The starting design was an 87-residue helical minibinder against 4-hydroxy-4-methyl-2-oxoglutarate aldolase. Its second helix lay across a surface loop and a neighbouring helix of the target, with its third helix adding contacts alongside. All structures and binding outcomes here are computational estimates, and none was measured.

Target sequence: MSDTPDLKTADLCDAHSGTPQFQVAEPGFLDYGGRLSFFGPISTVRAPEDNSLVRKALEEPGQGRVLVVDGGGSRRCALVGDVLAALGQKNGWAGVVVNGCIRDAEEVGRTDIGVKALGTHPLKSSKRNEGQRDVEVRFAGVTFVPGHHLYADADGIVTSQQALR

Starting binder: MSEEEIKKTIEKFEKLVDEKLKKIRKVSSKEELSEEDFLEIVSLVNSAIRIWLKYNQKTKDEEILKALRKKRKEVMKLYNEIIERLQ

In silico complex, binder last:
Amino acid sequence: MSDTPDLKTADLCDAHSGTPQFQVAEPGFLDYGGRLSFFGPISTVRAPEDNSLVRKALEEPGQGRVLVVDGGGSRRCALVGDVLAALGQKNGWAGVVVNGCIRDAEEVGRTDIGVKALGTHPLKSSKRNEGQRDVEVRFAGVTFVPGHHLYADADGIVTSQQALR
Amino acid sequence: MSEEEIKKTIEKFEKLVDEKLKKIRKVSSKEELSEEDFLEIVSLVNSAIRIWLKYNQKTKDEEILKALRKKRKEVMKLYNEIIERLQ
């Protein structure tokens, strides 16, 4: 029987807090996805109320990555719903962290992918191909750098320049 | 799943979420909410959501799903009311 140690962001904080490579996100994200602990290399989208690039990212082989979507904290539309959550799971993404809102919470919660977000909104976002892919994004006191590593569980979100697992 | 098992599942779920709702209401009853109070409320709301997610993943029974939807609406209504106070 193969044992994978449980991910605990509190333990990562105990071991690594105060080092320059380690960051702890401010609280405020709720769990929406069916995978309640998740981690992986970071890929980013800056999504100004437009989820075109979120879809394009999730269409790629995820290879265990976490997609960090910076929606600027907007509560005016949803950037991720059931279709994109299912797409991410299908393509092997570990999770999606959304600085903004999601929709279809019941269906997203049955999908085996991590999803953290600020809240829900029933309106979909625009599809005008706006935003940037794999740029550094900053929110919750963290700079999310493509290729760095993100770890998430019930207690929060932490990132590190180097893999901690 | 028997009707008795369905009833017990709903009662257990509702009790767990109601315990979180009571704590949320207690913290949010203060006239002024500090940043620490808000962070406690977010943590409690997320705890209720994680209970909901666990049950939502385990069942396709429509009576259980109706109870889940009702409680999620109750949790999110309370949270949204608190968020509106802070604006």

Along binder helix 2, L39, V42, V45 and I49 covered the target's P27, G28 and L30, while N46 and R50 met target D31. Farther along, binder W52, L53, N56 and Q57 reached the target helix around E106, G109 and R110. From helix 3, R69 paired with target E106, R72 rested on target Y32, and Y79 lay against target L30. Each mutant was made from the running best, initially this design, and every substitution was in the binder.

The first mutant, Q57N, shortened a helix 2 glutamine that hydrogen-bonded to the backbone of target G34 and G109. Against the running best, it was predicted to be a poorer binder. Asparagine kept the bond to G109 but lost G34, and binder L53 came away from target Y32. The shorter amide probably could not span both parts of the target.

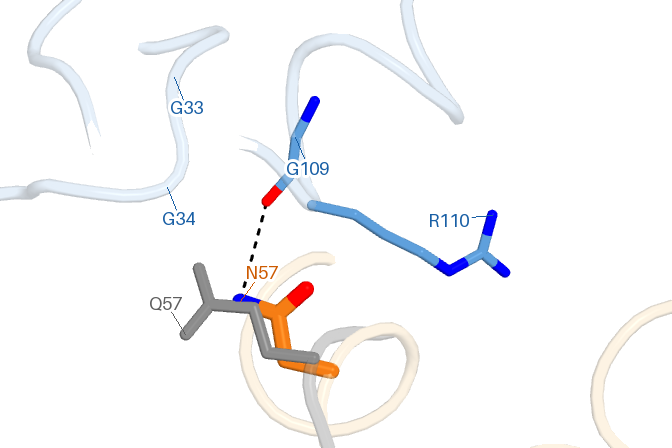
Q57N beside target G34 and G109, with the old side chain in gray, the new one in orange and target residues in blue. Only one of the repeated predictions is pictured each time, with dashes for its possible hydrogen bonds; some don't hold up in repeat predictions, and the text doesn't count them.

Next, R50K was combined with Q57S. Besides the glutamine's backbone bonds, this involved an arginine that formed a salt bridge with target D31, bonded to the L36 backbone and leaned on A154. The result was a large predicted loss of affinity. The binder could not be placed reliably, so there were no new contacts to read. Lysine lacks arginine's broad hydrogen-bonding group and serine lacks glutamine's reach, and either or both may have mattered.

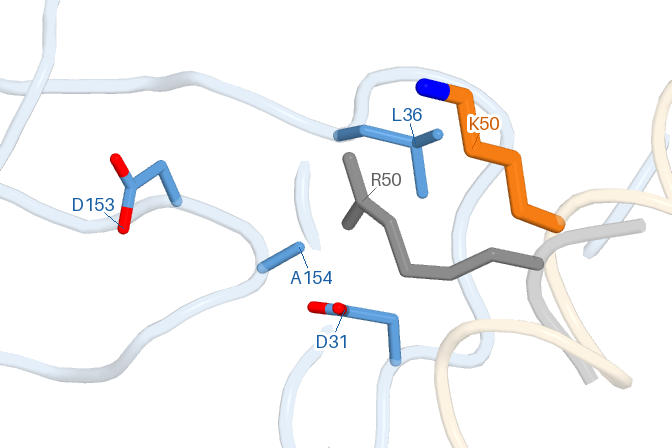
R50K, one substitution of the pair, with target D31, L36 and A154.

M76F put an aromatic ring on helix 3, where methionine only grazed target Y32. In predicted binding, it was probably indistinguishable from the running best. The ring settled against target L30 and Y32, while binder R50 lost its packing against target D31. The added hydrophobic contact apparently brought no net benefit, and methionine stayed.

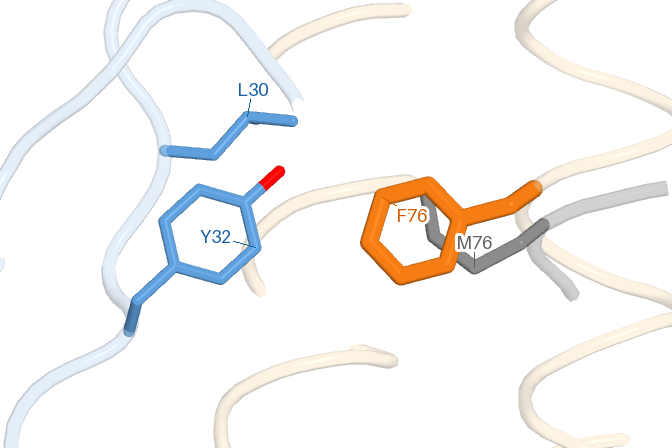
M76F with target L30 and Y32.

L53K introduced a charge at a helix 2 leucine nestled among target D31, Y32 and G109. It was predicted to leave a far poorer binder than the running best. Lysine hydrogen-bonded to the backbone of target D31 and G33 and still touched Y32, but binder N46 lost its bond to the D31 side chain. The new bonds probably did not repay the cost of partly burying a charge and disturbing the contacts around D31.

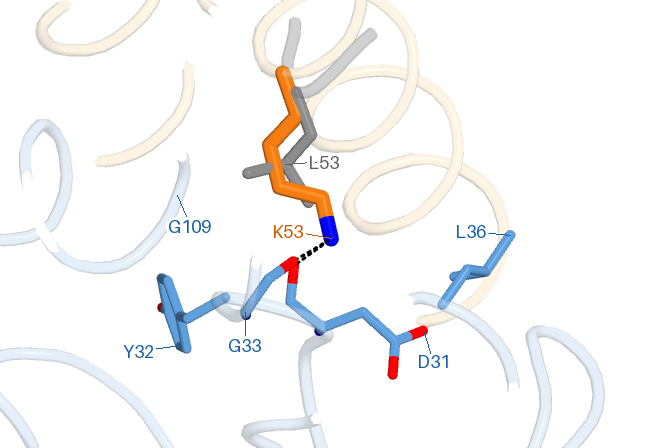
L53K among target D31, Y32, G33 and G109.

N56D swapped an amide for an acid near the end of helix 2, where asparagine bonded to the backbone of target E106 and, through its own backbone, to target R110. Predicted affinity fell. Aspartate gained a salt bridge with R110, but the earlier bonds disappeared, as did the one from binder Q57 to target G109. An aspartate side chain cannot donate a hydrogen bond to a backbone carbonyl, which may explain why the charge pair was a poor trade.

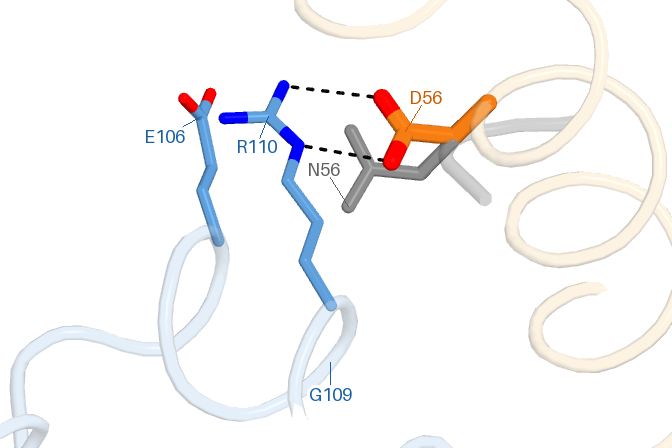
N56D with target E106, G109 and R110.

N46I placed a branched hydrophobe in the middle of helix 2, where asparagine touched target L30 and bonded to both the backbone and side chain of D31. This mutant was modelled as looser than the running best. Isoleucine retained the L30 contact but none with D31, and binder R50 lost packing against target D31 and L36. Leaving the polar groups of D31 short of a partner was the likely cost.

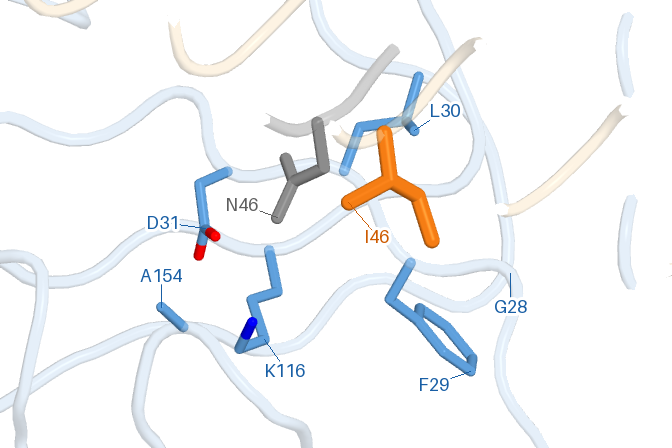
N46I with target F29, L30 and D31.

R72N shortened and neutralised the helix 3 arginine that rested on target Y32. Against the running best, predicted binding was essentially unchanged. Asparagine made no lasting contact with the target. Elsewhere, binder I49 and W52 picked up target Y32 and A105, while R50 and Q57 each gave up some contact. Either those shifts balanced out or the arginine had contributed little, and the starting design remained the running best.

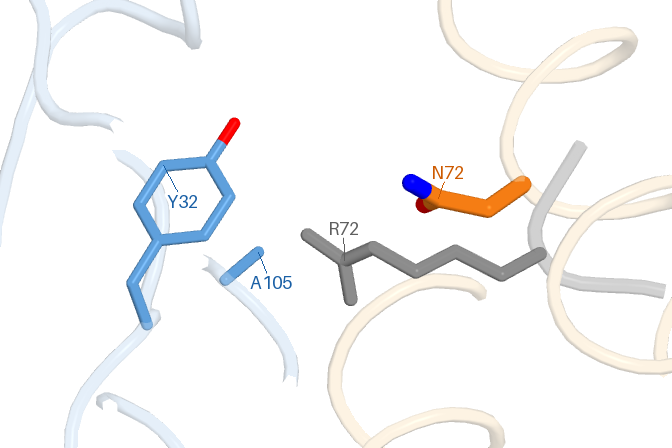
R72N near target Y32 and A105.

I49E and R50K came together, altering the isoleucine that lay on target L30 and the arginine that engaged target D31, L36 and A154. Predicted affinity dropped sharply, and no dependable bound arrangement emerged. Glutamate would plausibly be unwelcome beside a leucine and near an aspartate. R50K had now appeared in two badly weakened models, but it was never tried alone, so its share of the damage stayed unknown.

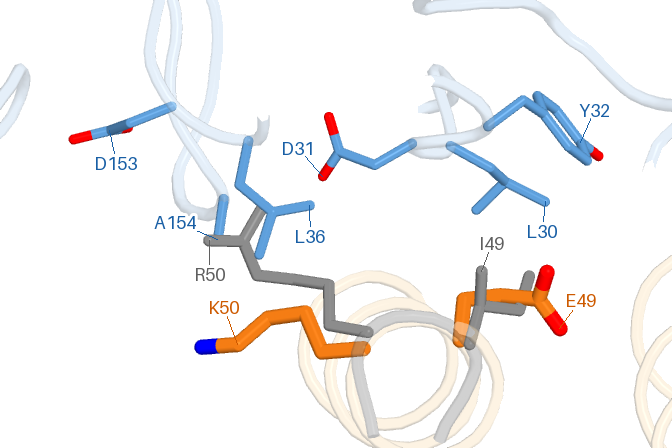
I49E and R50K with target L30, D31, L36 and A154.

V42F enlarged a helix 2 valine whose only partner was target G28. It came out as probably tighter than the running best in the predictions. The ring spread across target P27, G28, F29 and L30. Glycine has no side chain and leaves the loop backbone accessible, so a broad, flat ring likely covered surface that valine could not reach. V42F was carried forward.

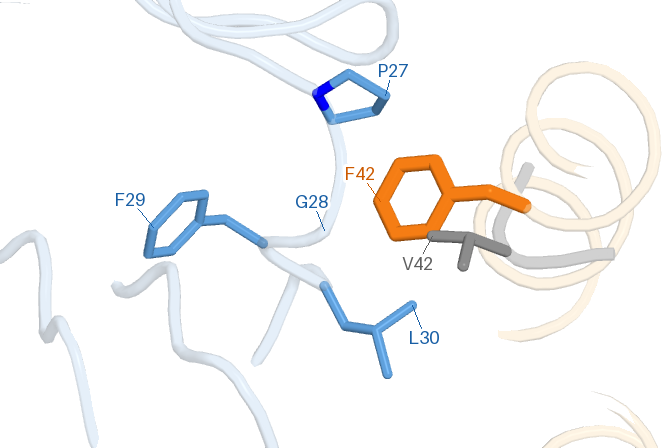
V42F with target P27, G28, F29 and L30.

On that background, R72H replaced an arginine that now only brushed target Y32 and A105. The mutant was predicted to bind about as well as the running best. Histidine made just a glancing contact with A105, suggesting that one marginal side chain had been exchanged for another. It was not kept.

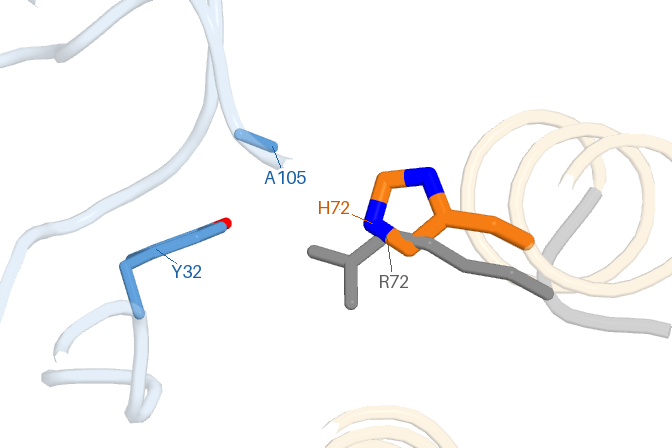
R72H near target Y32 and A105.

N46Q lengthened the amide that touched target L30 and hydrogen-bonded to D31. Predicted affinity stayed level. Glutamine preserved the bonds to the D31 backbone and side chain and added some packing there. Taken with N46I, this suggested that hydrogen bonding mattered more here than exact length. The running best retained asparagine.

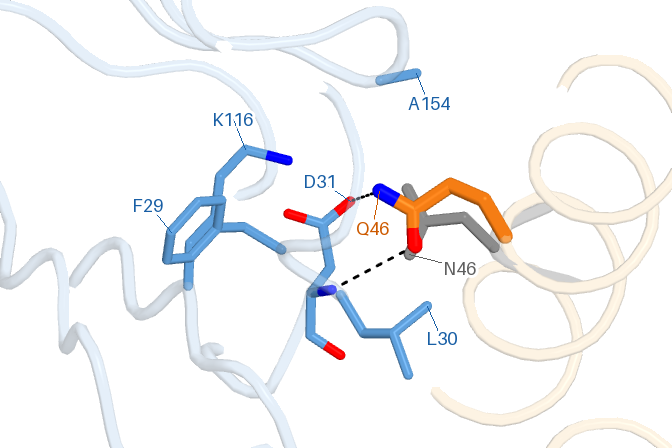
N46Q with target F29, L30 and D31.

L53F was paired with L65N. The first leucine sat against target D31, Y32 and G109, while the second, on helix 3, only skimmed target E106 and R110. The pair was modelled as far looser than the running best, with no trustworthy placement on the target. Phenylalanine may have been too bulky for its site, or asparagine may have unsettled the binder's own helical packing, but the effects could not be separated.

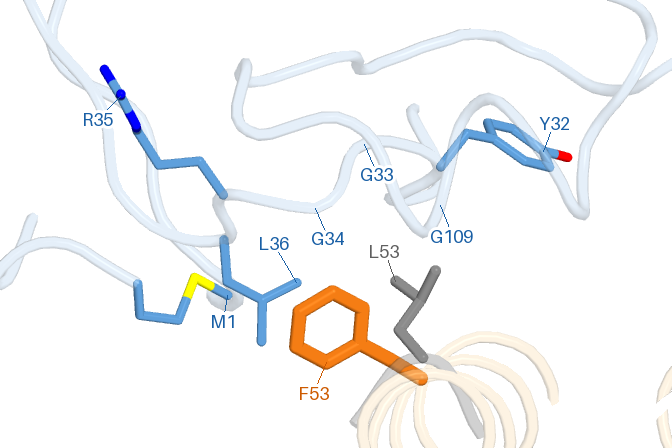
L53F, one substitution of the pair, with target Y32, G33, G34 and G109.

M76K put a long, charged side chain in place of the helix 3 methionine, which at this point lightly touched target L30. Against the running best, it was predicted to make a better binder. Lysine hydrogen-bonded to both the backbone and side chain of target T120. Since phenylalanine had added packing here without benefit, this edge of the interface may have been better suited to a polar group. M76K joined V42F in the running best.

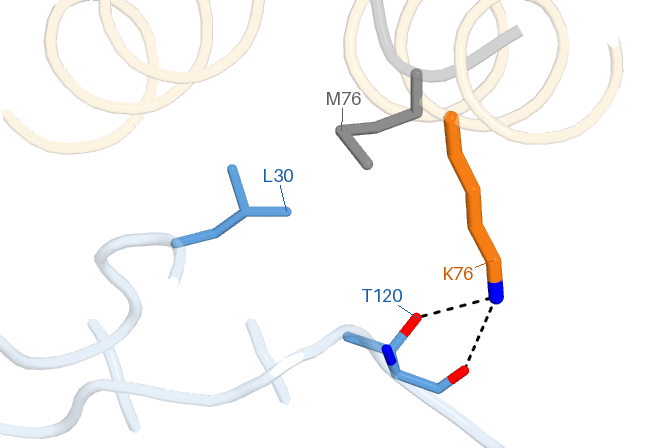
M76K with target L30 and T120.

N46Q then returned alongside R72F. The asparagine still bonded to target D31, and the arginine made only faint contact with target A105 and E106. The pair gave a predicted gain in affinity. Glutamine kept the D31 bonds and added packing, while phenylalanine lodged against target Y32, A105 and T120. The ring plausibly filled a space that arginine, asparagine and histidine had not. N46Q had been neutral earlier, but in a different background, and R72F was never tried alone, so the gain belonged to the pair. Both were carried forward.

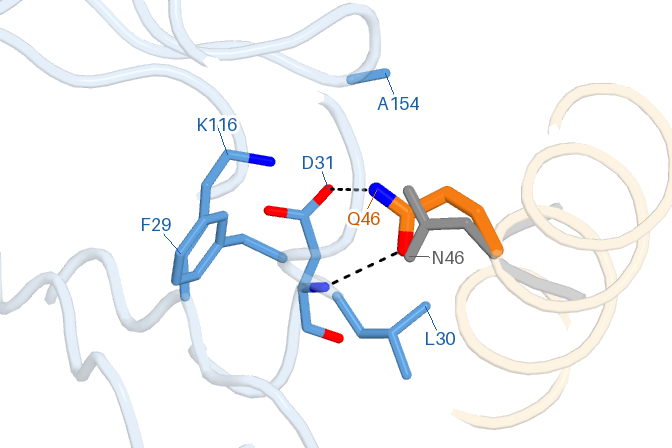
N46Q, one substitution of the pair, with target F29, L30 and D31.

Y79I removed the helix 3 aromatic ring that lay against target L30. The prediction flagged it as looser than the running best. Isoleucine scarcely reached L30, and other contacts held. The shorter, branched side chain probably left that hydrophobic residue less well covered, and tyrosine stayed.

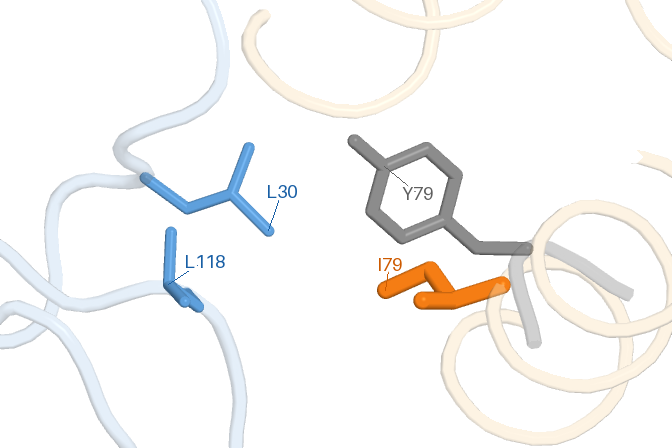
Y79I with target L30 and L118.

K76N exchanged the lysine bonded to target T120 for a shorter, neutral amide. It was predicted to leave binding about the same as in the running best. Asparagine only grazed T120, while binder I83 gained contact with target R75. The T120 bonds thus seemed dispensable, at least with binder F72 present, and the earlier benefit of lysine may have owed something to polarity itself. Lysine was retained.

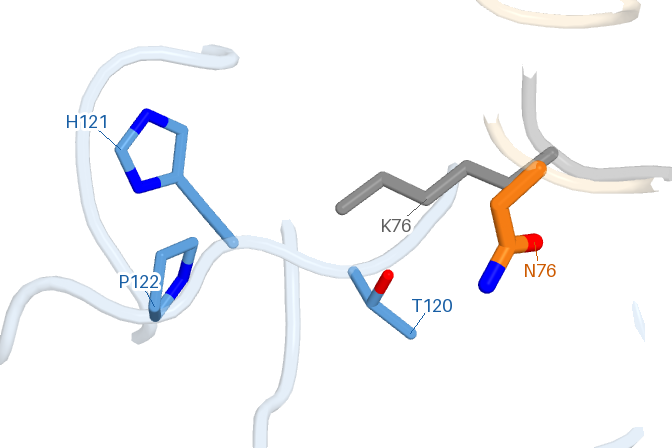
K76N with target T120, H121 and P122.

L65I shifted the branch point of the helix 3 leucine at the fringe of target E106 and R110. Predicted affinity was on a par with the running best. Isoleucine touched the same residues just as lightly, although binder T59 lost its backbone bond to R110. A similar hydrophobe seemed to be tolerated at this peripheral position, and the substitution was not adopted.

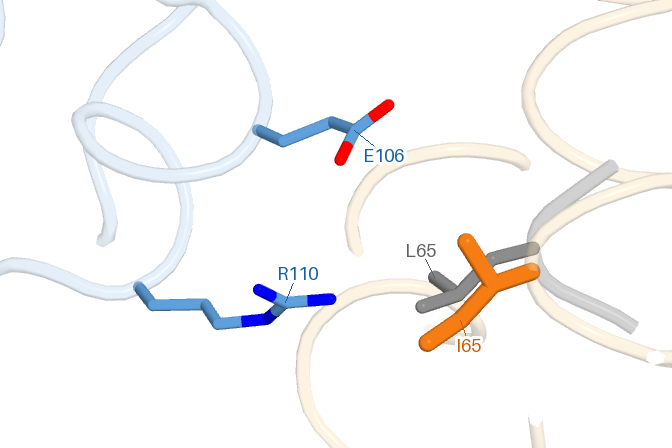
L65I near target E106 and R110.

The best design overall was the one produced by adding N46Q and R72F to V42F and M76K. It was predicted to bind far better than the starting design, and its interface was modelled with confidence.

Final binder: MSEEEIKKTIEKFEKLVDEKLKKIRKVSSKEELSEEDFLEIFSLVQSAIRIWLKYNQKTKDEEILKALRKKFKEVKKLYNEIIERLQ

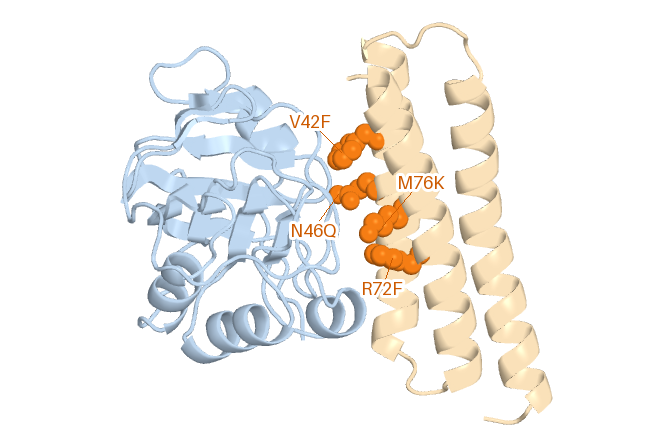
The whole final complex, with the target in pale blue, the binder in pale orange and the substituted side chains F42, Q46, F72 and K76 as orange spheres.

For this target, the predictions favored broad hydrophobic cover over the loop from P27 to L30, supplied by aromatic rings at binder positions 42 and 79 alongside L39, V45 and I49. Next to that patch, target D31 was best served by an amide at binder position 46, either asparagine or glutamine, with arginine retained at 50. Toward the target helix, the favored binder residues were leucine at 53, asparagine at 56 and the longer glutamine at 57. Binder W52 and R69 also contacted that helix but were never varied. On helix 3, the predictions favored phenylalanine at 72, in combination with Q46, and a polar residue at 76 near target T120.

The predictions argued against a charge at binder position 53, an acid at 56, a hydrophobe in place of the amide at 46, and shorter side chains at 57 or 79. Both pairs containing R50K, and L53F with L65N, were also strongly disfavored. In general, they favored adding contact around the central polar network while keeping its hydrogen bonds to target D31 intact.